Nanobody design against endoribonuclease VapD

Target, the bacterial endoribonuclease VapD: MYAIAFDLDQDMLEQTYHVPSYQNAYGDIKKALEAHGFTRQQGSVYFGDVSKVDAVSCVLAVMDLAKKNPWFAPSVQDIRMLRIEENNDLMPAVRKAVE

Starting nanobody: QVQLQESGGGLVQAGGSLRLSCAASGSTDGIVVMGWYRQAPGKEREFVAAILDSGGTLYADSVKGRFTISRDNAKNTVYLQMNSLKPEDTAVYYCAVYPLTDTIISYWGQGTQVTVSS

Computed backbone of the complex, before any changes:
Amino acid sequence: MYAIAFDLDQDMLEQTYHVPSYQNAYGDIKKALEAHGFTRQQGSVYFGDVSKVDAVSCVLAVMDLAKKNPWFAPSVQDIRMLRIEENNDLMPAVRKAVE
Amino acid sequence: QVQLQESGGGLVQAGGSLRLSCAASGSTDGIVVMGWYRQAPGKEREFVAAILDSGGTLYADSVKGRFTISRDNAKNTVYLQMNSLKPEDTAVYYCAVYPLTDTIISYWGQGTQVTVSS
């Protein structure tokens, strides 16, 4: 399974986004990545549908996102494609710890 | 519509080299990514390498330092130079190309067999 994880520079986003409500940028990113078969998991981490998304799909999704949203390239601080071998839920450990 | 033809596969001894080629024809305007995937018997297809029209490259960890991807934009051709081949590299190698016009459109070749004997 592939994931995309990114980090935005908030100061650059405030300067480059086309309206003062720059928090809408995260909604624009969500819409763009969902069109490419990704689903938001946590914060700025998106998981690709294993039936649709591979390594090149990640590249194309990021290129399309940046091309359609001129504020994205100056505002993105880091963006990575991650190959995930195992995805385990740790909520049971958290719950156990506070019993 | 894009048609892809792979070539350059074959049988080679471990430590040897092969060069794969993939020529794209048809409606090739706007191809932004060209790449290689491989599928070994009983395994899922896996990413090998990709190259952007700007020259940026991506490699799977298993091939970094051994494989080199390149492209000739004028000929719409992508190449994969495979050095220091291992038996684990044995697979059918597929060329894929991607236009940046619609995120669901990709074009694939029929594949070329690479066999690395020990």

The site on VapD is mostly helical. It combines nonpolar residues (A55, V56, V59, L60, M63 and M81) with polar and charged ones (H36, D54, D64, K67, K68, R83 and E85). Numbering is sequential along each chain and follows no antibody scheme.

All structures and outcomes here are computed predictions, and real binding may differ. The starting nanobody, which has no reliably predicted position on VapD, is the first running best, and each step mutates the running best of the moment.

Step 1. G56L in CDR2 and L100K in CDR3 improve predicted binding, and both enter the running best. The nanobody now takes a defined pose, although neither its L56 nor its K100 makes a consistent contact with the target. The contacts therefore do not explain the gain, and neither mutation can be credited alone.

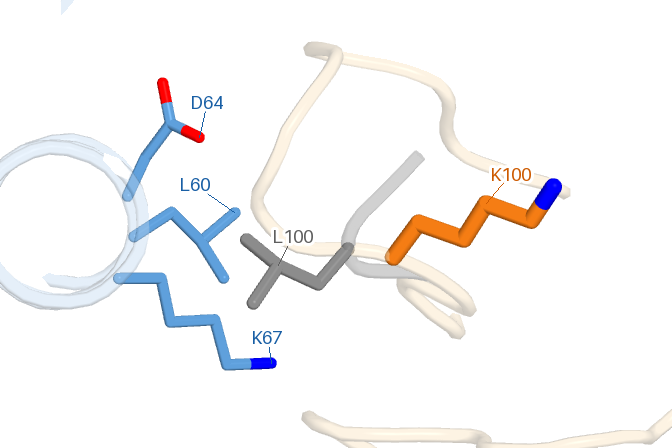
L100K with target L60, D64 and K67, showing the old side chain in gray, the new one in orange and target residues in blue. Each close-up shows one of several predicted models, with close polar atoms joined by dashes; the description keeps to bonds found in a majority of the models.

Step 2. With L52T and L58V, both in CDR2, the design ranks worse and is set aside. In the running best, binder L52 rests on target V59, and binder L58 grazes target A55, V59 and M81. The variant has no dependable pose. Shortening both leucines at once may leave too little nonpolar surface against this patch.

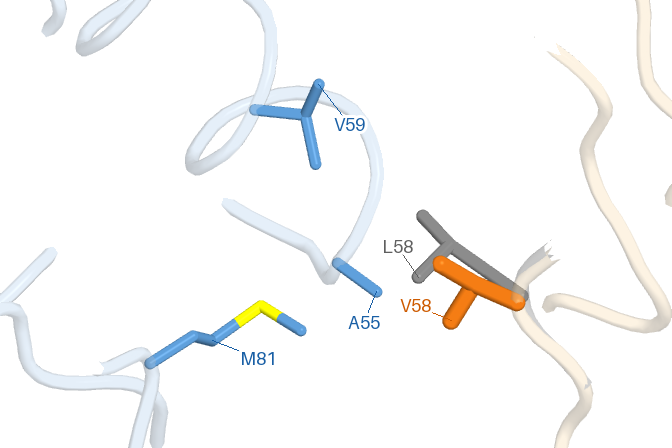
L58V laid onto the earlier design's pose, with target A55, V59 and M81.

Step 3. V33L in CDR1 and D102E in CDR3 leave predicted binding about unchanged, and neither is kept. Binder V33 lies against target V56 and L60, whereas the larger leucine meets only V56. Binder residue 102 trades faint contacts with target D64 and K68 for an equally faint one with K67. Both mutations preserve side-chain character, which may be why little changes.

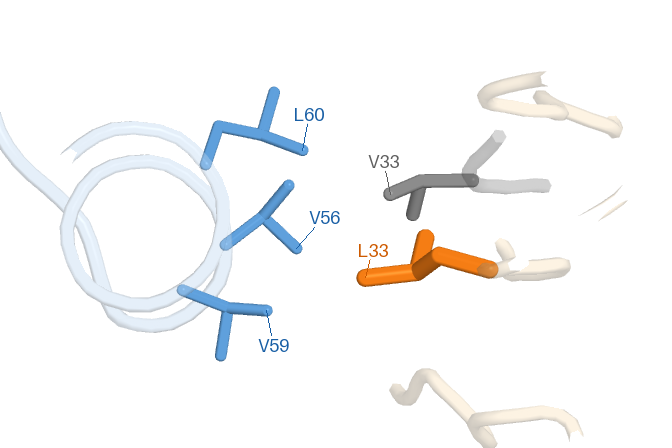
V33L with target V56, V59 and L60.

Step 4. D102E and I104V, both in CDR3, rank about level with the running best, which stands. Binder residue 102 loses its light touch on target D64 and K68, and residue 104 no longer brushes target H36. These marginal contacts appear to contribute little.

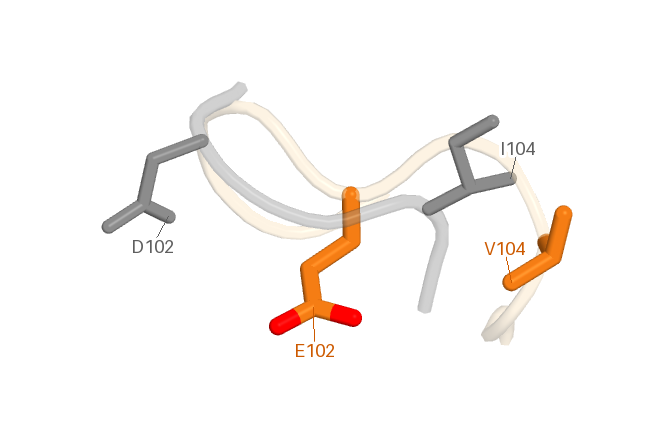
D102E and I104V, with the old binder laid onto the new pose.

Step 5. L58N in CDR2 with Y98T in CDR3 gives a large predicted loss and is dropped. Binder Y98 normally covers target V56 and L60, while binder L58 skims target A55, V59 and M81. With small polar residues at both positions, the nanobody can no longer be placed reliably. Lost hydrophobic contact is a likely cause, though the share of each mutation is unknown.

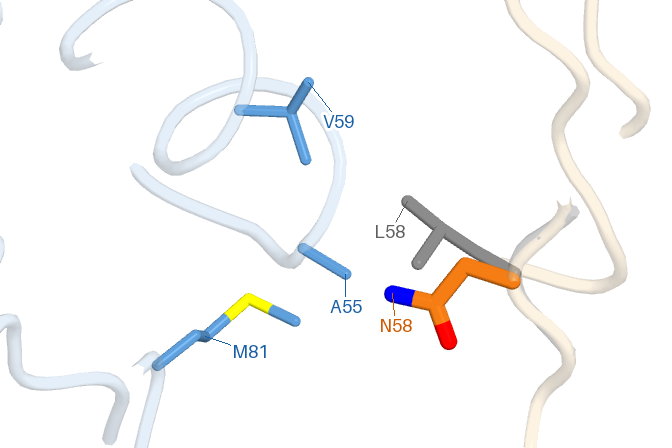
L58N laid onto the earlier design's pose, with target A55, V59 and M81.

Step 6. L58D alone sharply reduces predicted binding, so the leucine stays. Although binder L58 only grazes target A55, V59 and M81, this single mutation leaves the pose uncertain. A carboxylate is costly to remove from water, and these nonpolar neighbours offer it no partner, which probably explains why so light a contact is so sensitive.

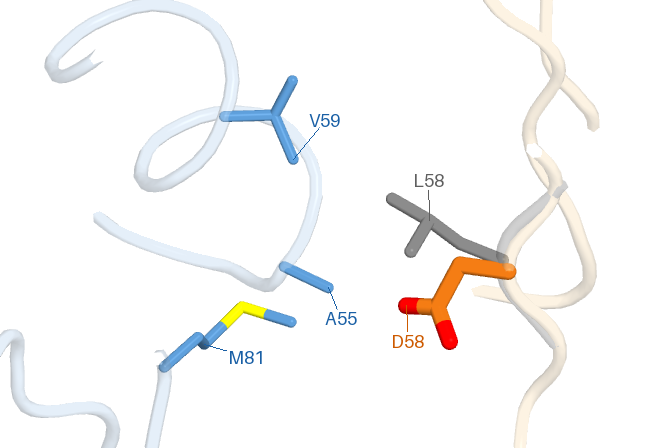
L58D laid onto the earlier design's pose, with target A55, V59 and M81.

Step 7. L52M in CDR2 and T101L in CDR3 have a roughly neutral predicted effect and are not carried forward. Binder M52 keeps target V59 and adds M63. Binder L101 reaches target L60 and D64 as well as the M63 that threonine already meets, and binder framework residue Y37 gains contact with target V56. The extra contacts bring no better ranking.

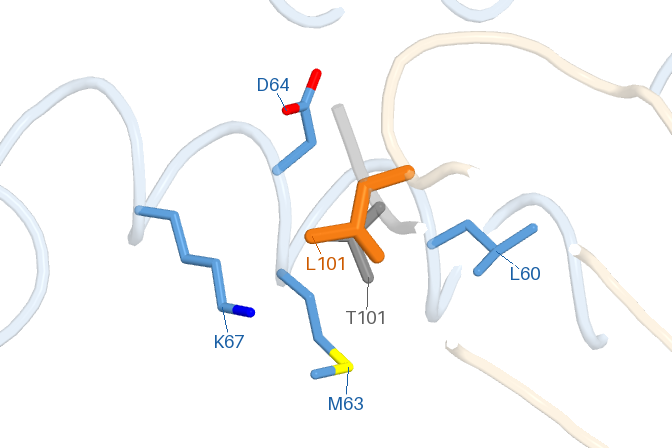
T101L with target L60, M63, D64 and K67.

Step 8. A50S in CDR2 and Y98Q in CDR3 rank far worse, leaving the running best in place. Before the mutations, binder A50 just reaches target V56 and binder Y98 lies on target V56 and L60; afterwards there is no trustworthy pose. As in step 5, a polar side chain replaces the ring at 98, suggesting that the ring matters, although A50S may also contribute.

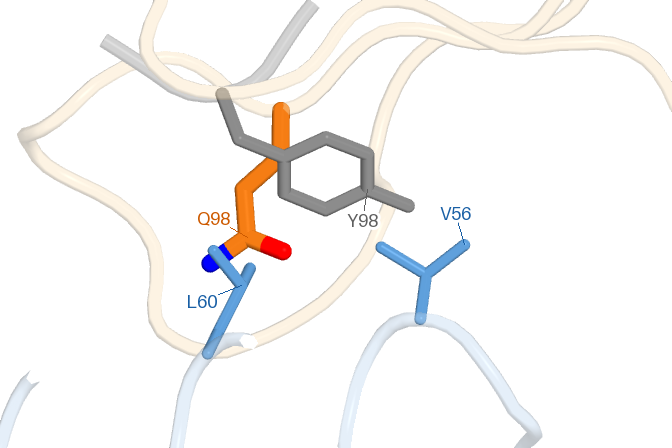
Y98Q with target V56 and L60.

Step 9. Y98W alone brings a predicted gain and joins the running best. Tryptophan sits on the same target residues as tyrosine, V56 and L60. Its broader ring system probably covers these two aliphatic side chains more fully, improving an existing contact without needing a new partner.

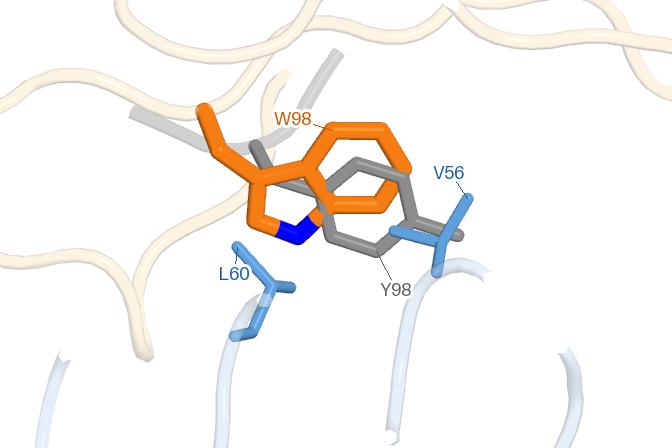
Y98W with target V56 and L60.

Step 10. After L52I and L58F in CDR2, predicted binding is essentially unchanged, and neither is adopted. Binder residue 52 moves from target V59 to M63, and residue 58 from target A55 to V59 and M81. Binder V33, Y37 and T101 pick up target L60, V56 and D64, respectively. Binder D61 loses its salt bridge to target R83 but also escapes the like charge of target E85. These changes may roughly cancel.

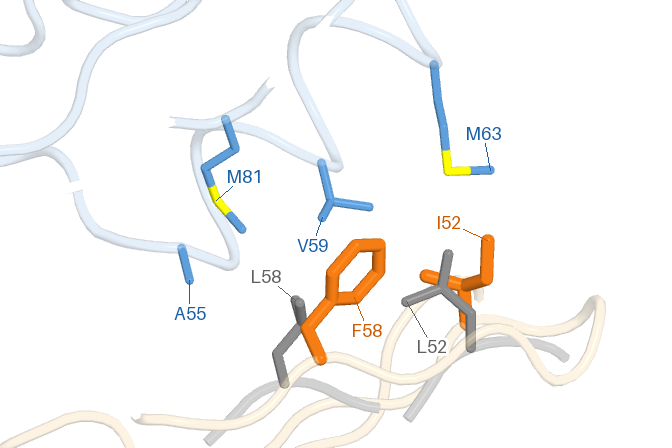
L58F and L52I with target A55, V59, M63 and M81.

Step 11. L52T in CDR2 and I105L in CDR3 have a positive predicted effect, and the pair is carried forward. Binder T52 only brushes target V59, where leucine makes fuller contact, and binder residue 105 has no lasting target contact in either form. Elsewhere, binder V33 gains target L60 and binder T101 gains target D64, so the benefit may be indirect. L52T also appears in step 2, which suggests that the loss there owes more to L58V or to that particular combination.

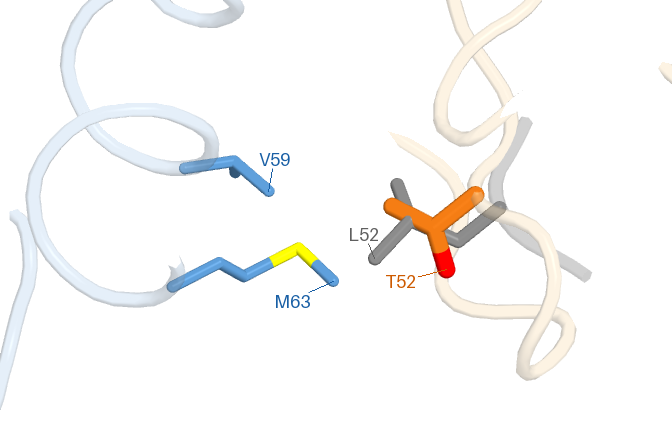
L52T with target V59 and M63.

Step 12. P99K and K100L in CDR3 rank better and give the new running best. Binder residue 99 has no consistent target contact before or after. At 100, a lysine that grazes target L60 becomes a leucine lying against target M63, D64 and K67. The backbone of binder D102 gains a hydrogen bond to target K68, binder I104 settles on target L60, and binder D61 on target R83. In exchange, binder T101 loses target M63 and D64, and binder L58 loses target V59. Leucine plausibly suits the methionine and the carbon stems of its charged neighbours, but removing the proline may also reshape the loop. The starting design has L100 too, so leucine alone does not secure a pose.

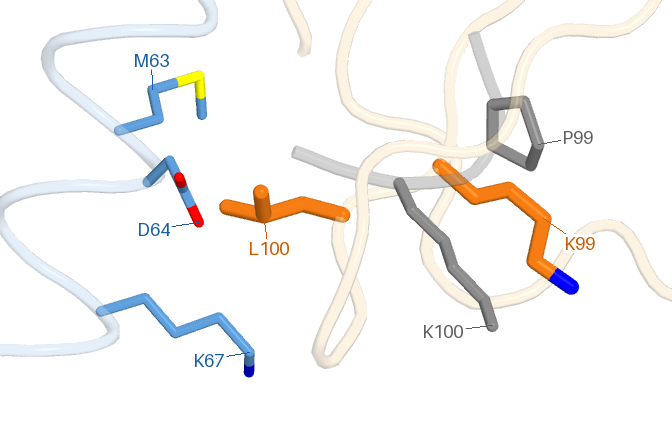
K100L and P99K with target M63, D64 and K67.

Step 13. L58I makes no appreciable difference to predicted binding and is not kept. The side chain shifts its contact from target A55 to M81. Isoleucine matches leucine in size and hydrophobicity, and one nonpolar contact seems to substitute for the other.

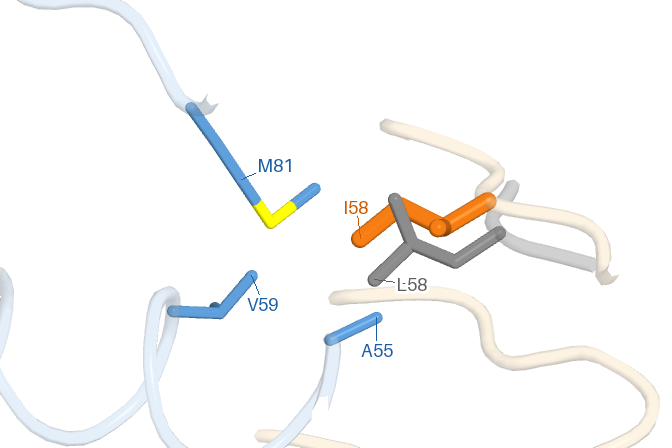
L58I with target A55, V59 and M81.

Step 14. For D53P and L58M in CDR2, the predicted effect is negative, and both are discarded. Binder residue 53 loses a slight contact with target M63. Binder M58 adds target V59 and M81 to A55, and binder I104 gains target D64. These mostly added contacts do not account for the loss; one possibility is that proline constrains CDR2 unfavorably.

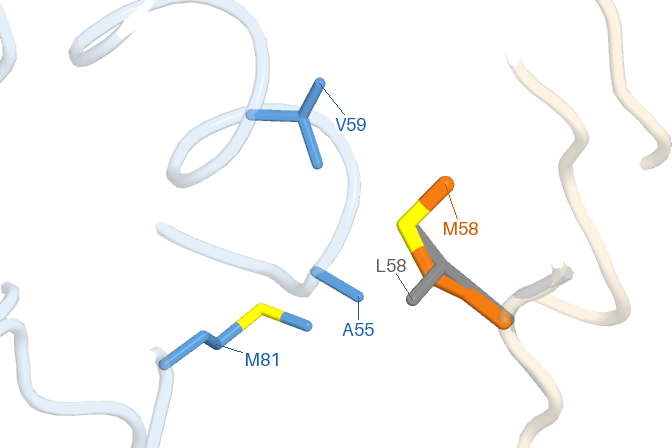
L58M with target A55, V59 and M81.

Step 15. W98V and L100H in CDR3 greatly reduce predicted binding, so the running best holds. Binder V98 keeps target L60 but loses V56, and binder H100 retains only a light touch on target K67 from leucine's contacts with M63, D64 and K67. The hydrogen bond from binder D102 to target K68 disappears, as does the contact of binder I104 with target L60. Binder L58 gains target M81, apparently too little to offset a looser CDR3.

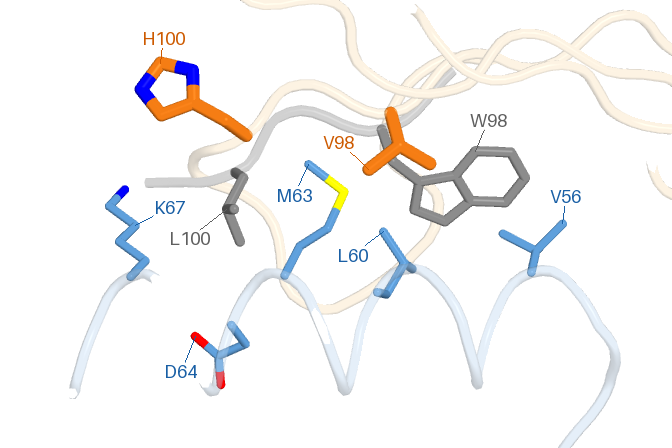
L100H and W98V with target V56, L60, M63, D64 and K67.

Step 16. V33G in CDR1 and L100R in CDR3 produce a large predicted loss and are rejected. Glycine gives up the contact with target V56. Arginine replaces leucine's packing with a salt bridge to target D64, but lies near the like charge of target K68. The pose shifts: binder V32 moves from target M63 to L60, binder Y37 leaves target D54 to hydrogen-bond with the backbone of A55, and binder E44 pairs with target R83. The new salt bridges seem not to repay the lost nonpolar contact.

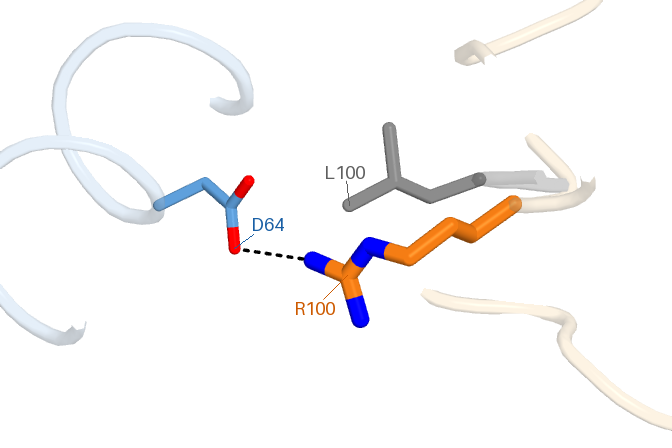
L100R with target D64, the old binder laid onto the new pose.

Step 17. With V32S in CDR1 and L100G in CDR3, the design ranks far worse and is not retained. Binder V32 and L100 both press on target M63, with L100 also on D64 and K67, whereas their replacements only skim target L60 and M63. Binder T101 moves onto target M63 and D64 and hydrogen-bonds to the latter, but binder D102 loses target K68 and binder I104 loses target L60. Removing two hydrophobic side chains from around M63 is the likely cost.

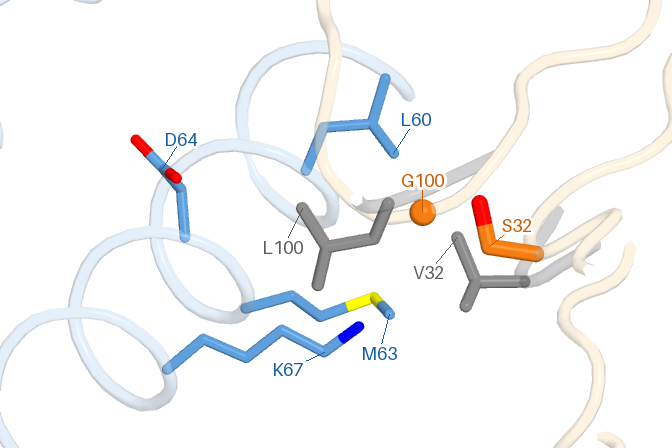
L100G and V32S with target L60, M63, D64 and K67.

Step 18. L58I in CDR2 with T101S in CDR3 leaves predicted binding about the same, and the running best stays. Binder residue 58 again swaps target A55 for M81. Binder S101 lightly touches target D64 and K67, where threonine grazes only K67, so the missing methyl group appears unimportant.

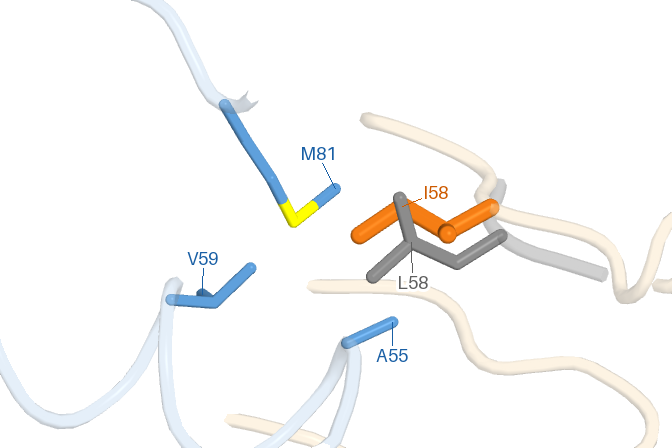
L58I with target A55, V59 and M81.

The best design overall comes from step 12 and ranks far better than the start. It carries L52T, G56L, Y98W, P99K and I105L, with position 100 back at its original leucine, and its interface is predicted with confidence.

Final nanobody: QVQLQESGGGLVQAGGSLRLSCAASGSTDGIVVMGWYRQAPGKEREFVAAITDSGLTLYADSVKGRFTISRDNAKNTVYLQMNSLKPEDTAVYYCAVWKLTDTILSYWGQGTQVTVSS

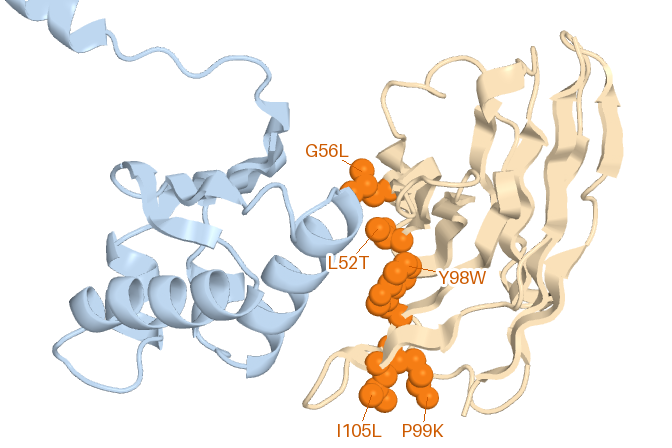
The final complex, with the target in pale blue, the binder in pale orange and side chains that differ from the start as orange spheres.

The predictions favor a binder that covers VapD's nonpolar helical surface with hydrophobic side chains. Binder position 98 does best with a large aromatic ring over target V56 and L60, and tryptophan in place of tyrosine is the only gain traced to a single mutation. In the final loop, leucine is favored at 100, against target M63, D64 and K67, although every comparison there involves a second mutation. Binder V32, V33 and I104 extend the cover to target M63, V56 and L60, respectively. Binder position 58 favors a nonpolar residue of about leucine's size, with isoleucine ranking similarly.

The binder's framework also contributes in the model, though no step mutates it. Its F47 lies on target D54, A55 and V56, its Y37 meets target V56 and hydrogen-bonds to D54, and its D61 forms a salt bridge with target R83 while sitting near E85. In CDR3, the backbone of D102 hydrogen-bonds to target K68.

The predictions argue against aspartate at binder position 58 and, on the evidence of paired mutations, against losing the ring at 98, shrinking 32 or 33, or placing histidine, arginine or glycine at 100. They favor preserving the nonpolar core over collecting extra contacts or salt bridges, which do not reliably improve the ranking.